Picture a leucine partway along a helix, with an aspartate just before it and another a turn beyond: a greasy side chain beside an acidic rim. It lies at the heart of our site on the HU family DNA-binding protein from Candidatus Acetothermia bacterium.

Here is the target: MNKGEFIDRLSDSANLTKKEARQLLDSVLDLVSDSLQHGEEVKLVGFGKFGVRARRASSRINPQTKKPIQVAAKVVPLFKPGKELKSLVEKNLKVTAKGGVARK

And here is our starting minibinder, 82 residues long: MRKRLIKKAEKLLKIAGKIAERIKKNNKKMSKESKKIAVAVIKVAMEVAVSAMTRADGTPTTPTLSERVERVLELVLELERS

The binder meets the site mainly through its first and second helices. Every structure and outcome here comes from computation, and none from measurement. In each trial, a script makes substitutions in the binder, and we compare the result with the running best.

## Trial 1: Positions 19, 37 and 45

We begin with I to F at position 19, I to L at 37 and A to R at 45. In the first helix, I19 rests on target E20 and L24. In the second, I37 covers target S13 and A14, and A45 grazes L24 and V28.

At first pass, these substitutions seem to hurt predicted binding badly. No reliable bound arrangement emerges. Arginine may be too large and charged for that nonpolar spot, though we cannot separate it from its companions.

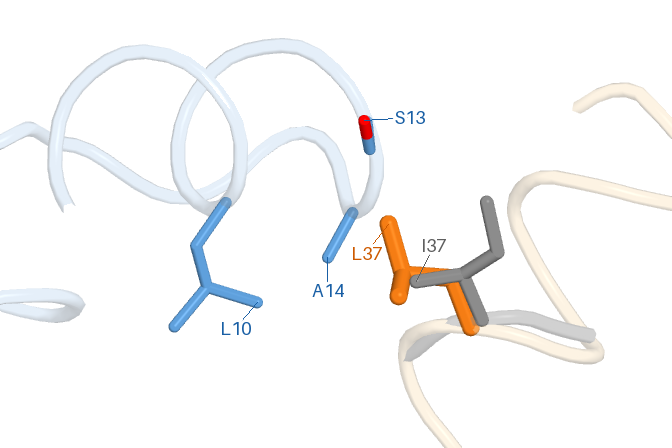
I to L at position 37, overlaid on the earlier design's pose, with the old side chain gray, the new one orange and target L10, S13 and A14 blue. These views use one predicted model apiece and draw its polar contacts as dashes; the discussion ignores those that don't recur across predictions.

## Trial 2: Positions 8, 34 and 41

Next come K to L at position 8, S to I at 34 and V to M at 41. K8 forms salt bridges with target D30 and D34, S34 hydrogen-bonds to the target's S13 backbone, and V41 touches target L24.

The computed binding call is a large loss. The binder cannot be placed with confidence, perhaps because leucine cannot pair with acids and isoleucine lacks serine's hydroxyl.

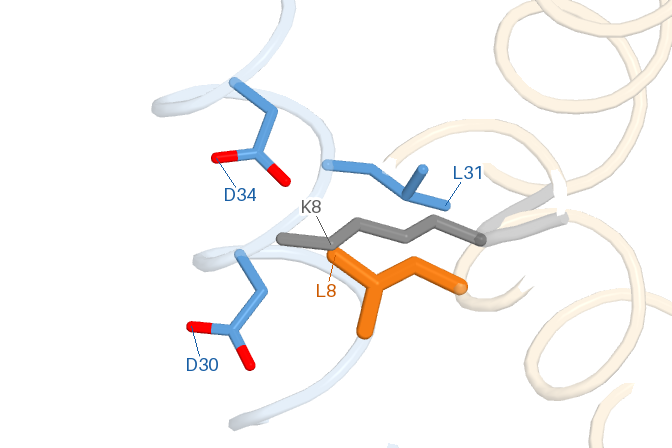
K to L at position 8, with target D30, L31 and D34.

## Trial 3: Positions 4, 5 and 49

Now take R to Y at position 4, L to M at 5 and A to Q at 49. R4 makes a salt bridge to target D34, L5 leans on that same aspartate, and A49 brushes target L31.

This leaves the predicted hold looser than the running best's. M5 spreads across target D34, S35 and H38, and Q49 meets L31, but Y4 hardly reaches D34. Binder K8 also loses its bridge to D30, so weaker charge pairing may outweigh the added packing.

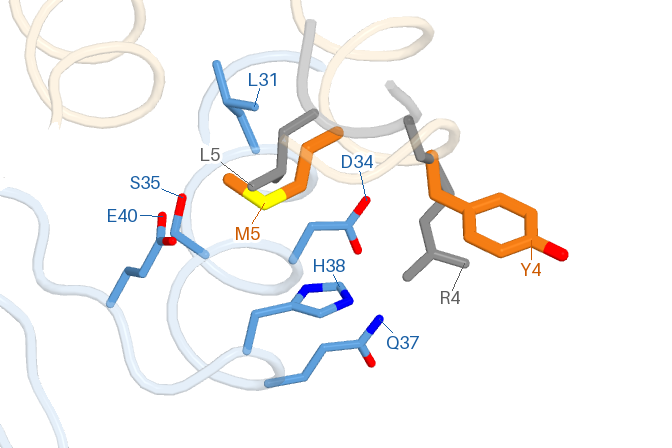
L to M at position 5 and R to Y at 4, near target D34, S35 and H38.

## Trial 4: Positions 47, 51 and 55

Along the second helix we have E to Q at position 47, S to Q at 51 and R to Q at 55. E47 lies against target L44 and V45, bonding to the V45 backbone. S51 skims target E41, V42 and K43. R55 pairs with target E40 and bonds to the E41 backbone.

Our note on this binder: it is predicted to bind better, and all three substitutions carry forward. Q47 keeps the old contacts. Q51 packs against target V42 and K43 and hydrogen-bonds to the K43 backbone, while Q55 trades the salt bridge for a hydrogen bond to target S35. Glutamine plausibly reaches a strand backbone that serine cannot, but the credit belongs to the set.

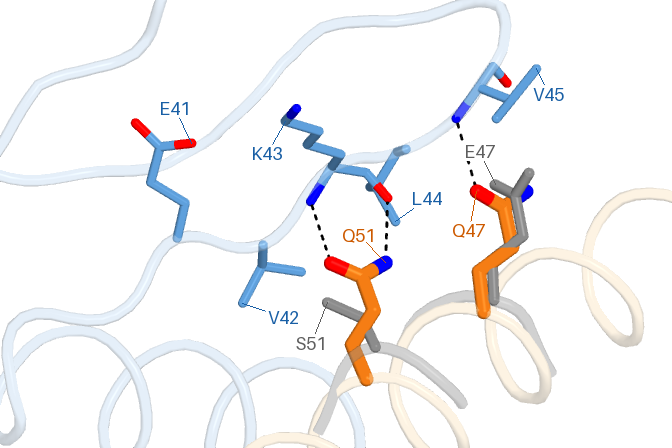
E to Q at position 47 and S to Q at 51, along target E41 through V45.

## Trial 5: Positions 8, 12 and 15

Let's talk about K to Q at position 8, L to R at 12 and I to V at 15. K8 bridges to target D30 and D34, L12 covers target S27, V28 and L31, and I15 meets target Q23 and L24.

Together they severely hurt modelled binding, and no dependable pose remains. A likely explanation is that charge disappears beside the acids and turns up over hydrophobic surface.

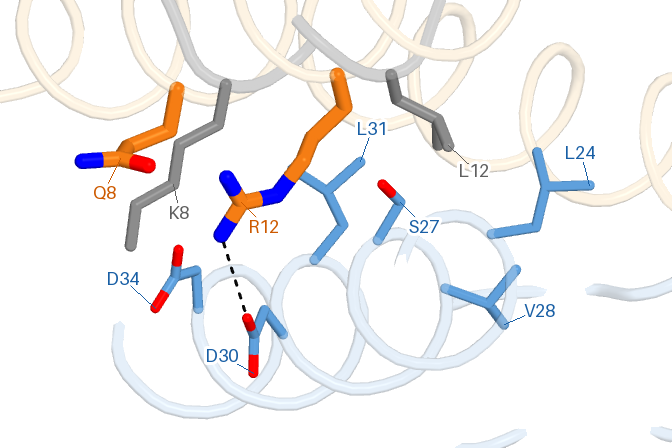
L to R at position 12 and K to Q at 8, with target V28, D30, L31 and D34.

## Trial 6: Positions 5, 41 and 48

Consider L to F at position 5, V to S at 41 and V to A at 48. L5 touches target D34, V41 target L24, and V48 target V28 and L31.

Here's what that does: it sharply lowers expected affinity. The binder's placement becomes uncertain. Replacing both valines with smaller side chains probably strips away nonpolar packing against the target helix.

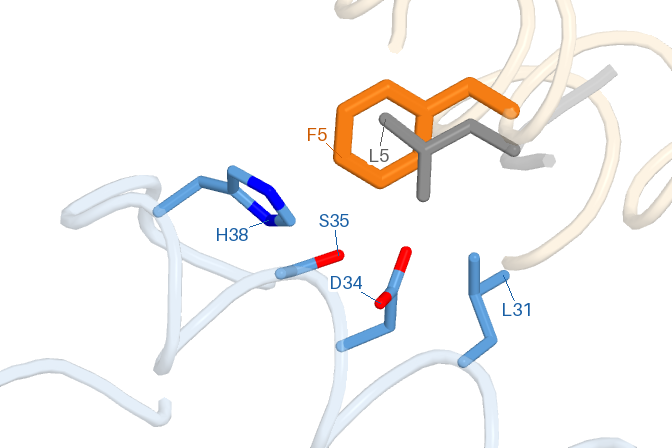
L to F at position 5, beside target L31, D34, S35 and H38.

## Trial 7: Positions 4, 48 and 51

This time it is R to Y at position 4, V to I at 48 and Q to I at 51. R4 pairs with target D34, V48 sits on target V28 and L31, and Q51 bonds to the target's K43 backbone.

A quick look suggests a heavy cost to predicted binding. Y4 gains a hydrogen bond to target H38 and I48 reaches L44, but I51 scarcely touches the strand. The salt bridges from binder position 4 to D34 and from K8 to D30 vanish. Extra packing seems a poor exchange for those polar anchors.

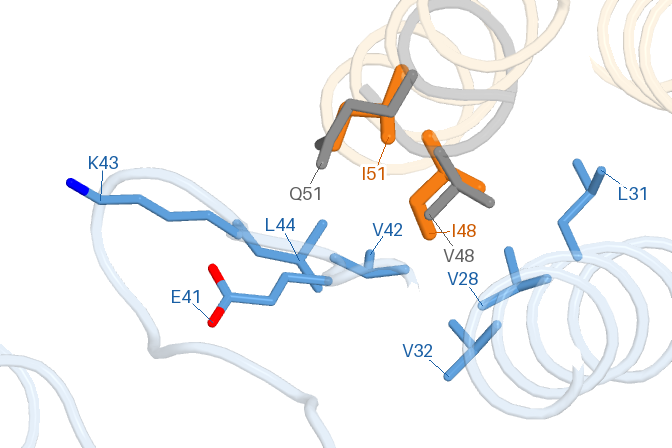
V to I at position 48 and Q to I at 51, with target L31, V42, K43 and L44.

## Trial 8: Positions 6, 34 and 36

Here we have I to L at position 6, S to Q at 34 and K to R at 36. Only S34 has a steady partner, the backbone of target S13.

The predicted call is a gain, and this becomes the running best. Q34 bonds to the backbone of target D12 instead, while L6 and R36 make no lasting contact. The longer amide may fit better, although the other substitutions could act through the binder's own helices.

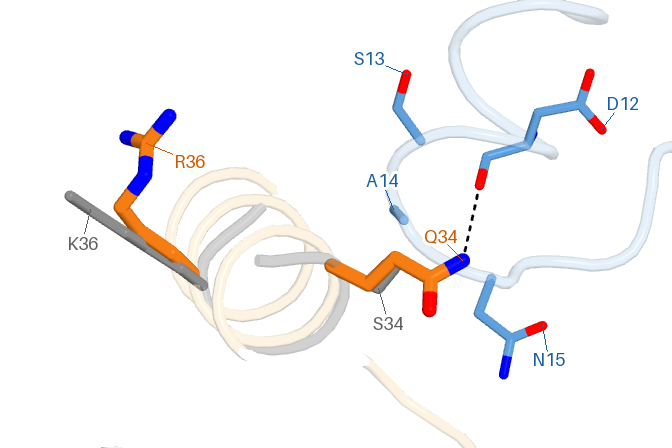
S to Q at position 34 and K to R at 36, near target D12 through N15.

## Trial 9: Positions 1, 37 and 44

Next are M to H at position 1, I to T at 37 and V to M at 44. M1 grazes target H38, I37 covers target S13 and A14, and V44 meets target L44.

These leave the modelled hold about as it was, so we keep the running best. H1 hydrogen-bonds to target H38, T37 retains isoleucine's partners, and M44 shifts to target F47. These positions appear tolerant, unless their effects cancel.

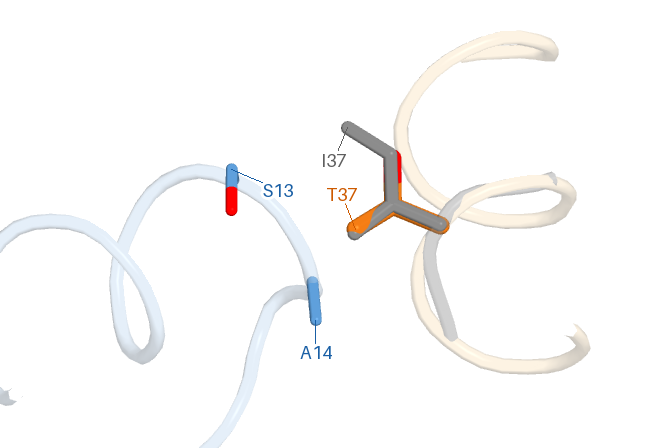
I to T at position 37, beside target S13 and A14.

## Trial 10: Positions 15, 51 and 55

Now try I to F at position 15, Q to R at 51 and Q to R at 55. I15 contacts target Q23 and L24. Q51 bonds to the target's K43 backbone, and Q55 to its S35 and E41 backbone.

We mark this binder down as binding far worse in the prediction. It has no trustworthy pose to inspect. The starting design accommodates arginine at 55, so crowding at 15 or 51 is the likelier trouble.

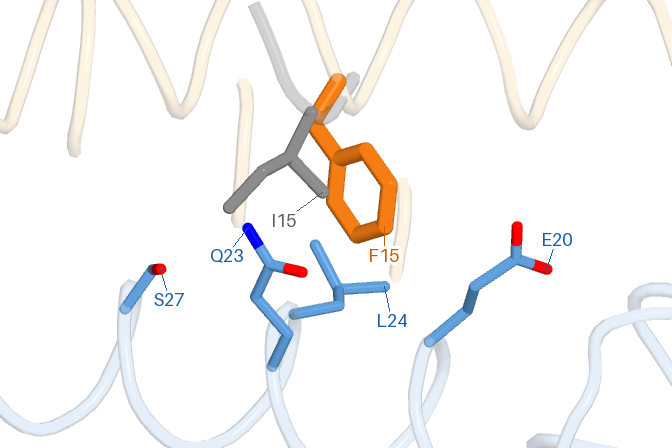
I to F at position 15, with target E20, Q23, L24 and S27.

## Trial 11: Positions 5, 38 and 52

Let's turn to L to W at position 5, A to N at 38 and A to M at 52. L5 leans on target D34, A38 just reaches target A14, and A52 sits against target L31.

They greatly hurt computed binding, and no convincing complex forms. Each side chain grows, which may keep the helices from settling close to the target.

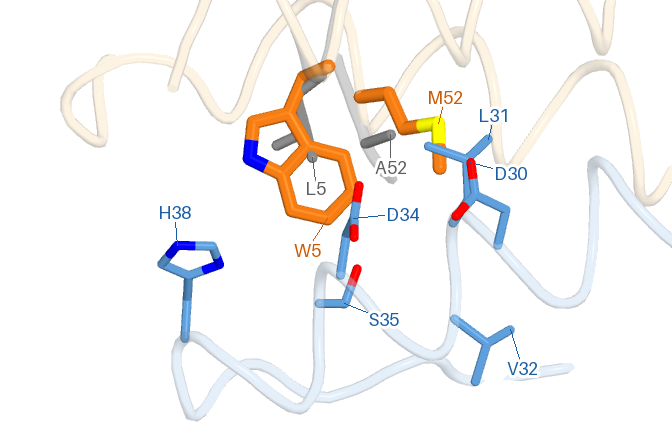
L to W at position 5 and A to M at 52, overlaid on the earlier design's pose, near target L31, D34 and S35.

## Trial 12: Positions 1, 5 and 48

Take M to G at position 1, L to V at 5 and V to Y at 48. M1 brushes target H38, L5 touches target D34, and V48 rests on target L31.

Here's the effect: predicted affinity falls steeply. With the pose unresolved, we can only suspect that tyrosine is too bulky for the middle of the interface.

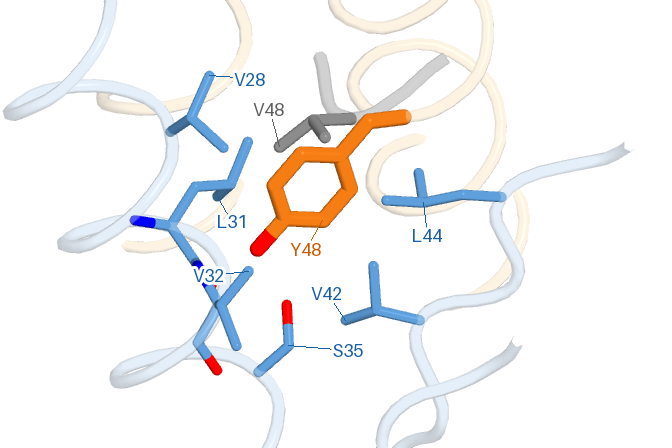
V to Y at position 48, among target V28, L31, V32 and L44.

## Trial 13: Positions 37, 48 and 51

We move to I to H at position 37, V to M at 48 and Q to E at 51. I37 covers target S13 and A14, V48 meets target L31, and Q51 bonds to the target's K43 backbone.

On a quick reading, this seems to hurt predicted binding. H37 adds a bond to the target's S13 backbone and M48 packs more widely, but E51 loses steady contact and binder K8 loses its bridge to D34. Unlike glutamine, glutamate's side chain cannot donate a hydrogen bond, and nearby target acids may repel it.

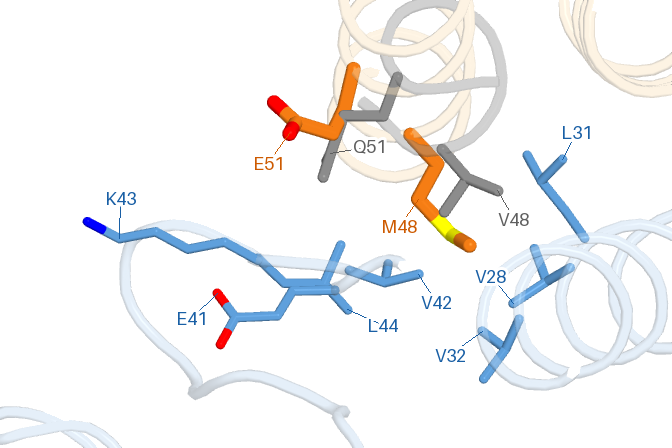
V to M at position 48 and Q to E at 51, with target L31, E41, K43 and L44.

## Trial 14: Positions 8, 15 and 30

Now come K to E at position 8, I to R at 15 and M to L at 30. K8 pairs with target D30 and D34, I15 lies on target Q23 and L24, and M30, in a loop, touches target N15.

The modelled call is a loss. E8 keeps only target L31, R15 gives up L24 while bonding to S27, and L30 stays on N15. Putting a negative charge beside the aspartates probably contributes.

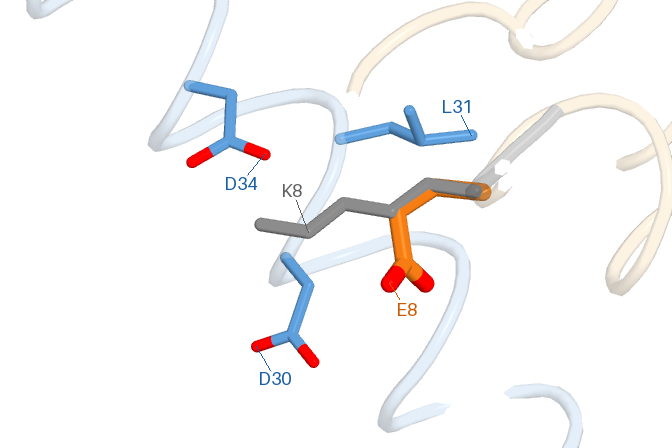
K to E at position 8, facing target D30, L31 and D34.

## Trial 15: Positions 37, 45 and 51

Consider I to T at position 37, A to F at 45 and Q to V at 51. I37 contacts target S13 and A14, A45 skims target L24 and V28, and Q51 holds the target strand at V42 and K43.

This leaves the expected hold far looser, with no settled pose. Threonine at 37 is tolerated in trial 9, so suspicion falls on bulk at 45 and the missing amide at 51.

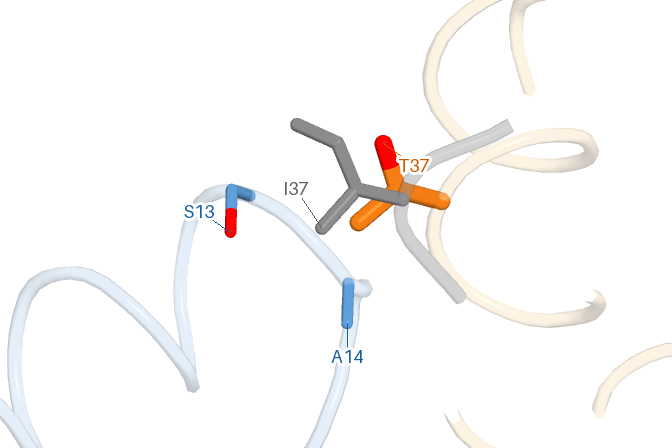
I to T at position 37, with target S13 and A14.

## Trial 16: Positions 3, 5 and 23

In the first helix we have K to W at position 3, L to M at 5 and I to L at 23. L5 touches target D34, while K3 and I23 have no consistent partner.

We can note this one as a better predicted binder, and it becomes the running best. L23 now meets target N15, M5 only skims the surface, and W3 makes no steady contact. The N15 contact may help, but contacts explain little else, and methionine at 5 also appears in the losing trial 3.

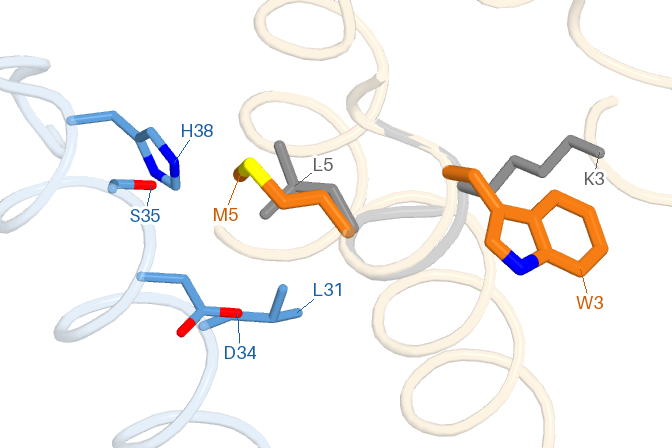
L to M at position 5 and K to W at 3, with target L31, D34, S35 and H38.

## Trial 17: Positions 2, 16 and 59

Let's discuss R to N at position 2, A to I at 16 and T to G at 59. R2 lies against target H38 and hydrogen-bonds to it, A16 grazes target L24, and T59 has no regular partner.

They make little difference to predicted binding, and the running best stands. N2 keeps the hydrogen bond, I16 remains marginal, and G59 stays unengaged. Packing on target L24 passes from binder V41 to A45, plausibly an even trade.

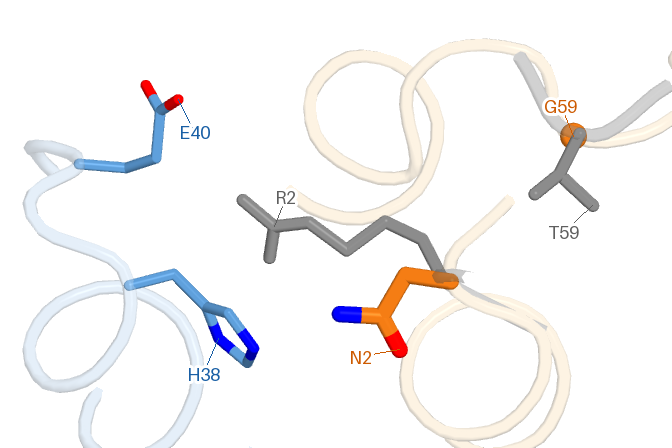
R to N at position 2 and T to G at 59, with target H38 and E40.

## Trial 18: Positions 9, 15 and 23

Here are A to K at position 9, I to T at 15 and L to F at 23. A9 brushes target L31, I15 covers target Q23 and L24, and L23 touches target N15.

What this does is lower computed affinity a great deal. K9 reaches target L31 and F23 moves to L16, but T15 nearly loses its partners. Binder A38, V48 and A52 lose target A14, V32 and L31 respectively, suggesting that the larger side chains displace the second helix.

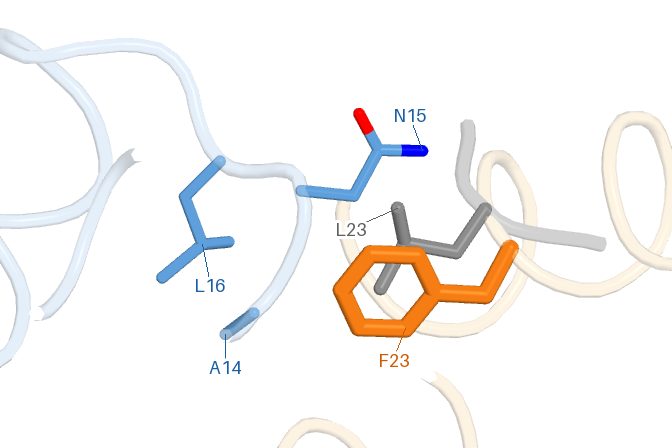
L to F at position 23, near target A14, N15 and L16.

## Trial 19: Positions 12, 37 and 38

Now take L to A at position 12, I to L at 37 and A to G at 38. L12 spans target S27, V28 and L31, I37 covers target S13 and A14, and A38 also meets A14.

In brief, this seems to hurt modelled binding. L37 preserves its contacts, but A12 and G38 hardly reach the target, and binder Q34 and A52 lose their partners. The shortened side chains probably leave gaps.

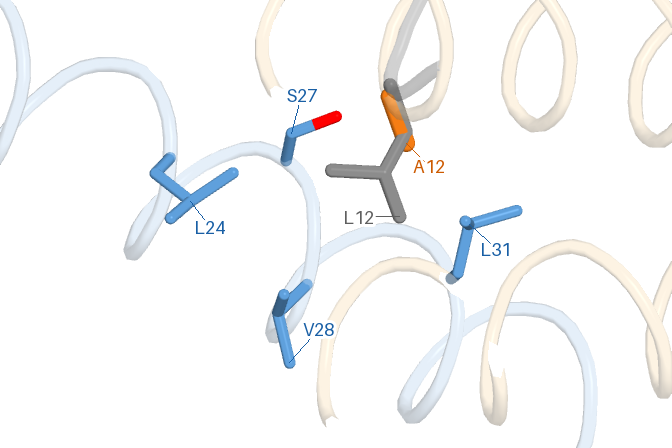
L to A at position 12, with target L24, S27, V28 and L31.

## What this target wants

The overall best combines the substitutions from trials 4, 8 and 16. It has a confidently modelled interface and is predicted to bind far better than the start.

Its sequence is: MRWRMLKKAEKLLKIAGKIAERLKKNNKKMSKEQKRIAVAVIKVAMQVAVQAMTQADGTPTTPTLSERVERVLELVLELERS

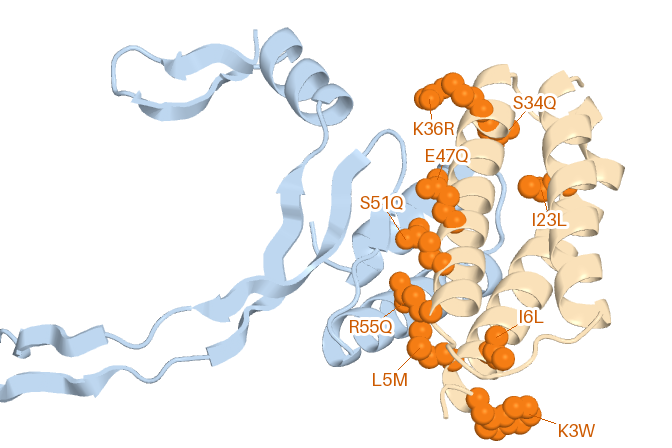
The whole final complex, with the target pale blue, the binder pale orange and side chains that differ from the start as orange spheres.

Because substitutions always arrive together, advice about single positions is inference. The predictions favor a center of medium-sized hydrophobic side chains: binder L12, I15, I19, V41 and V48 over target L24, V28, L31 and V32. Where the binder approaches closely, at 38, 45 and 52, they favor keeping alanine.

Around that center they favor matched polar groups: lysine at binder position 8 for target D30 and D34, and glutamines at 34, 47, 51 and 55 for the target backbone at D12, V45, K43 and E41. Binder positions 1, 2, 37 and 44 look more forgiving.

What the predictions disfavor is removing the positive charge at 8, replacing the glutamine at 51, shrinking the central hydrophobic side chains, or forcing charges and aromatic rings in among them.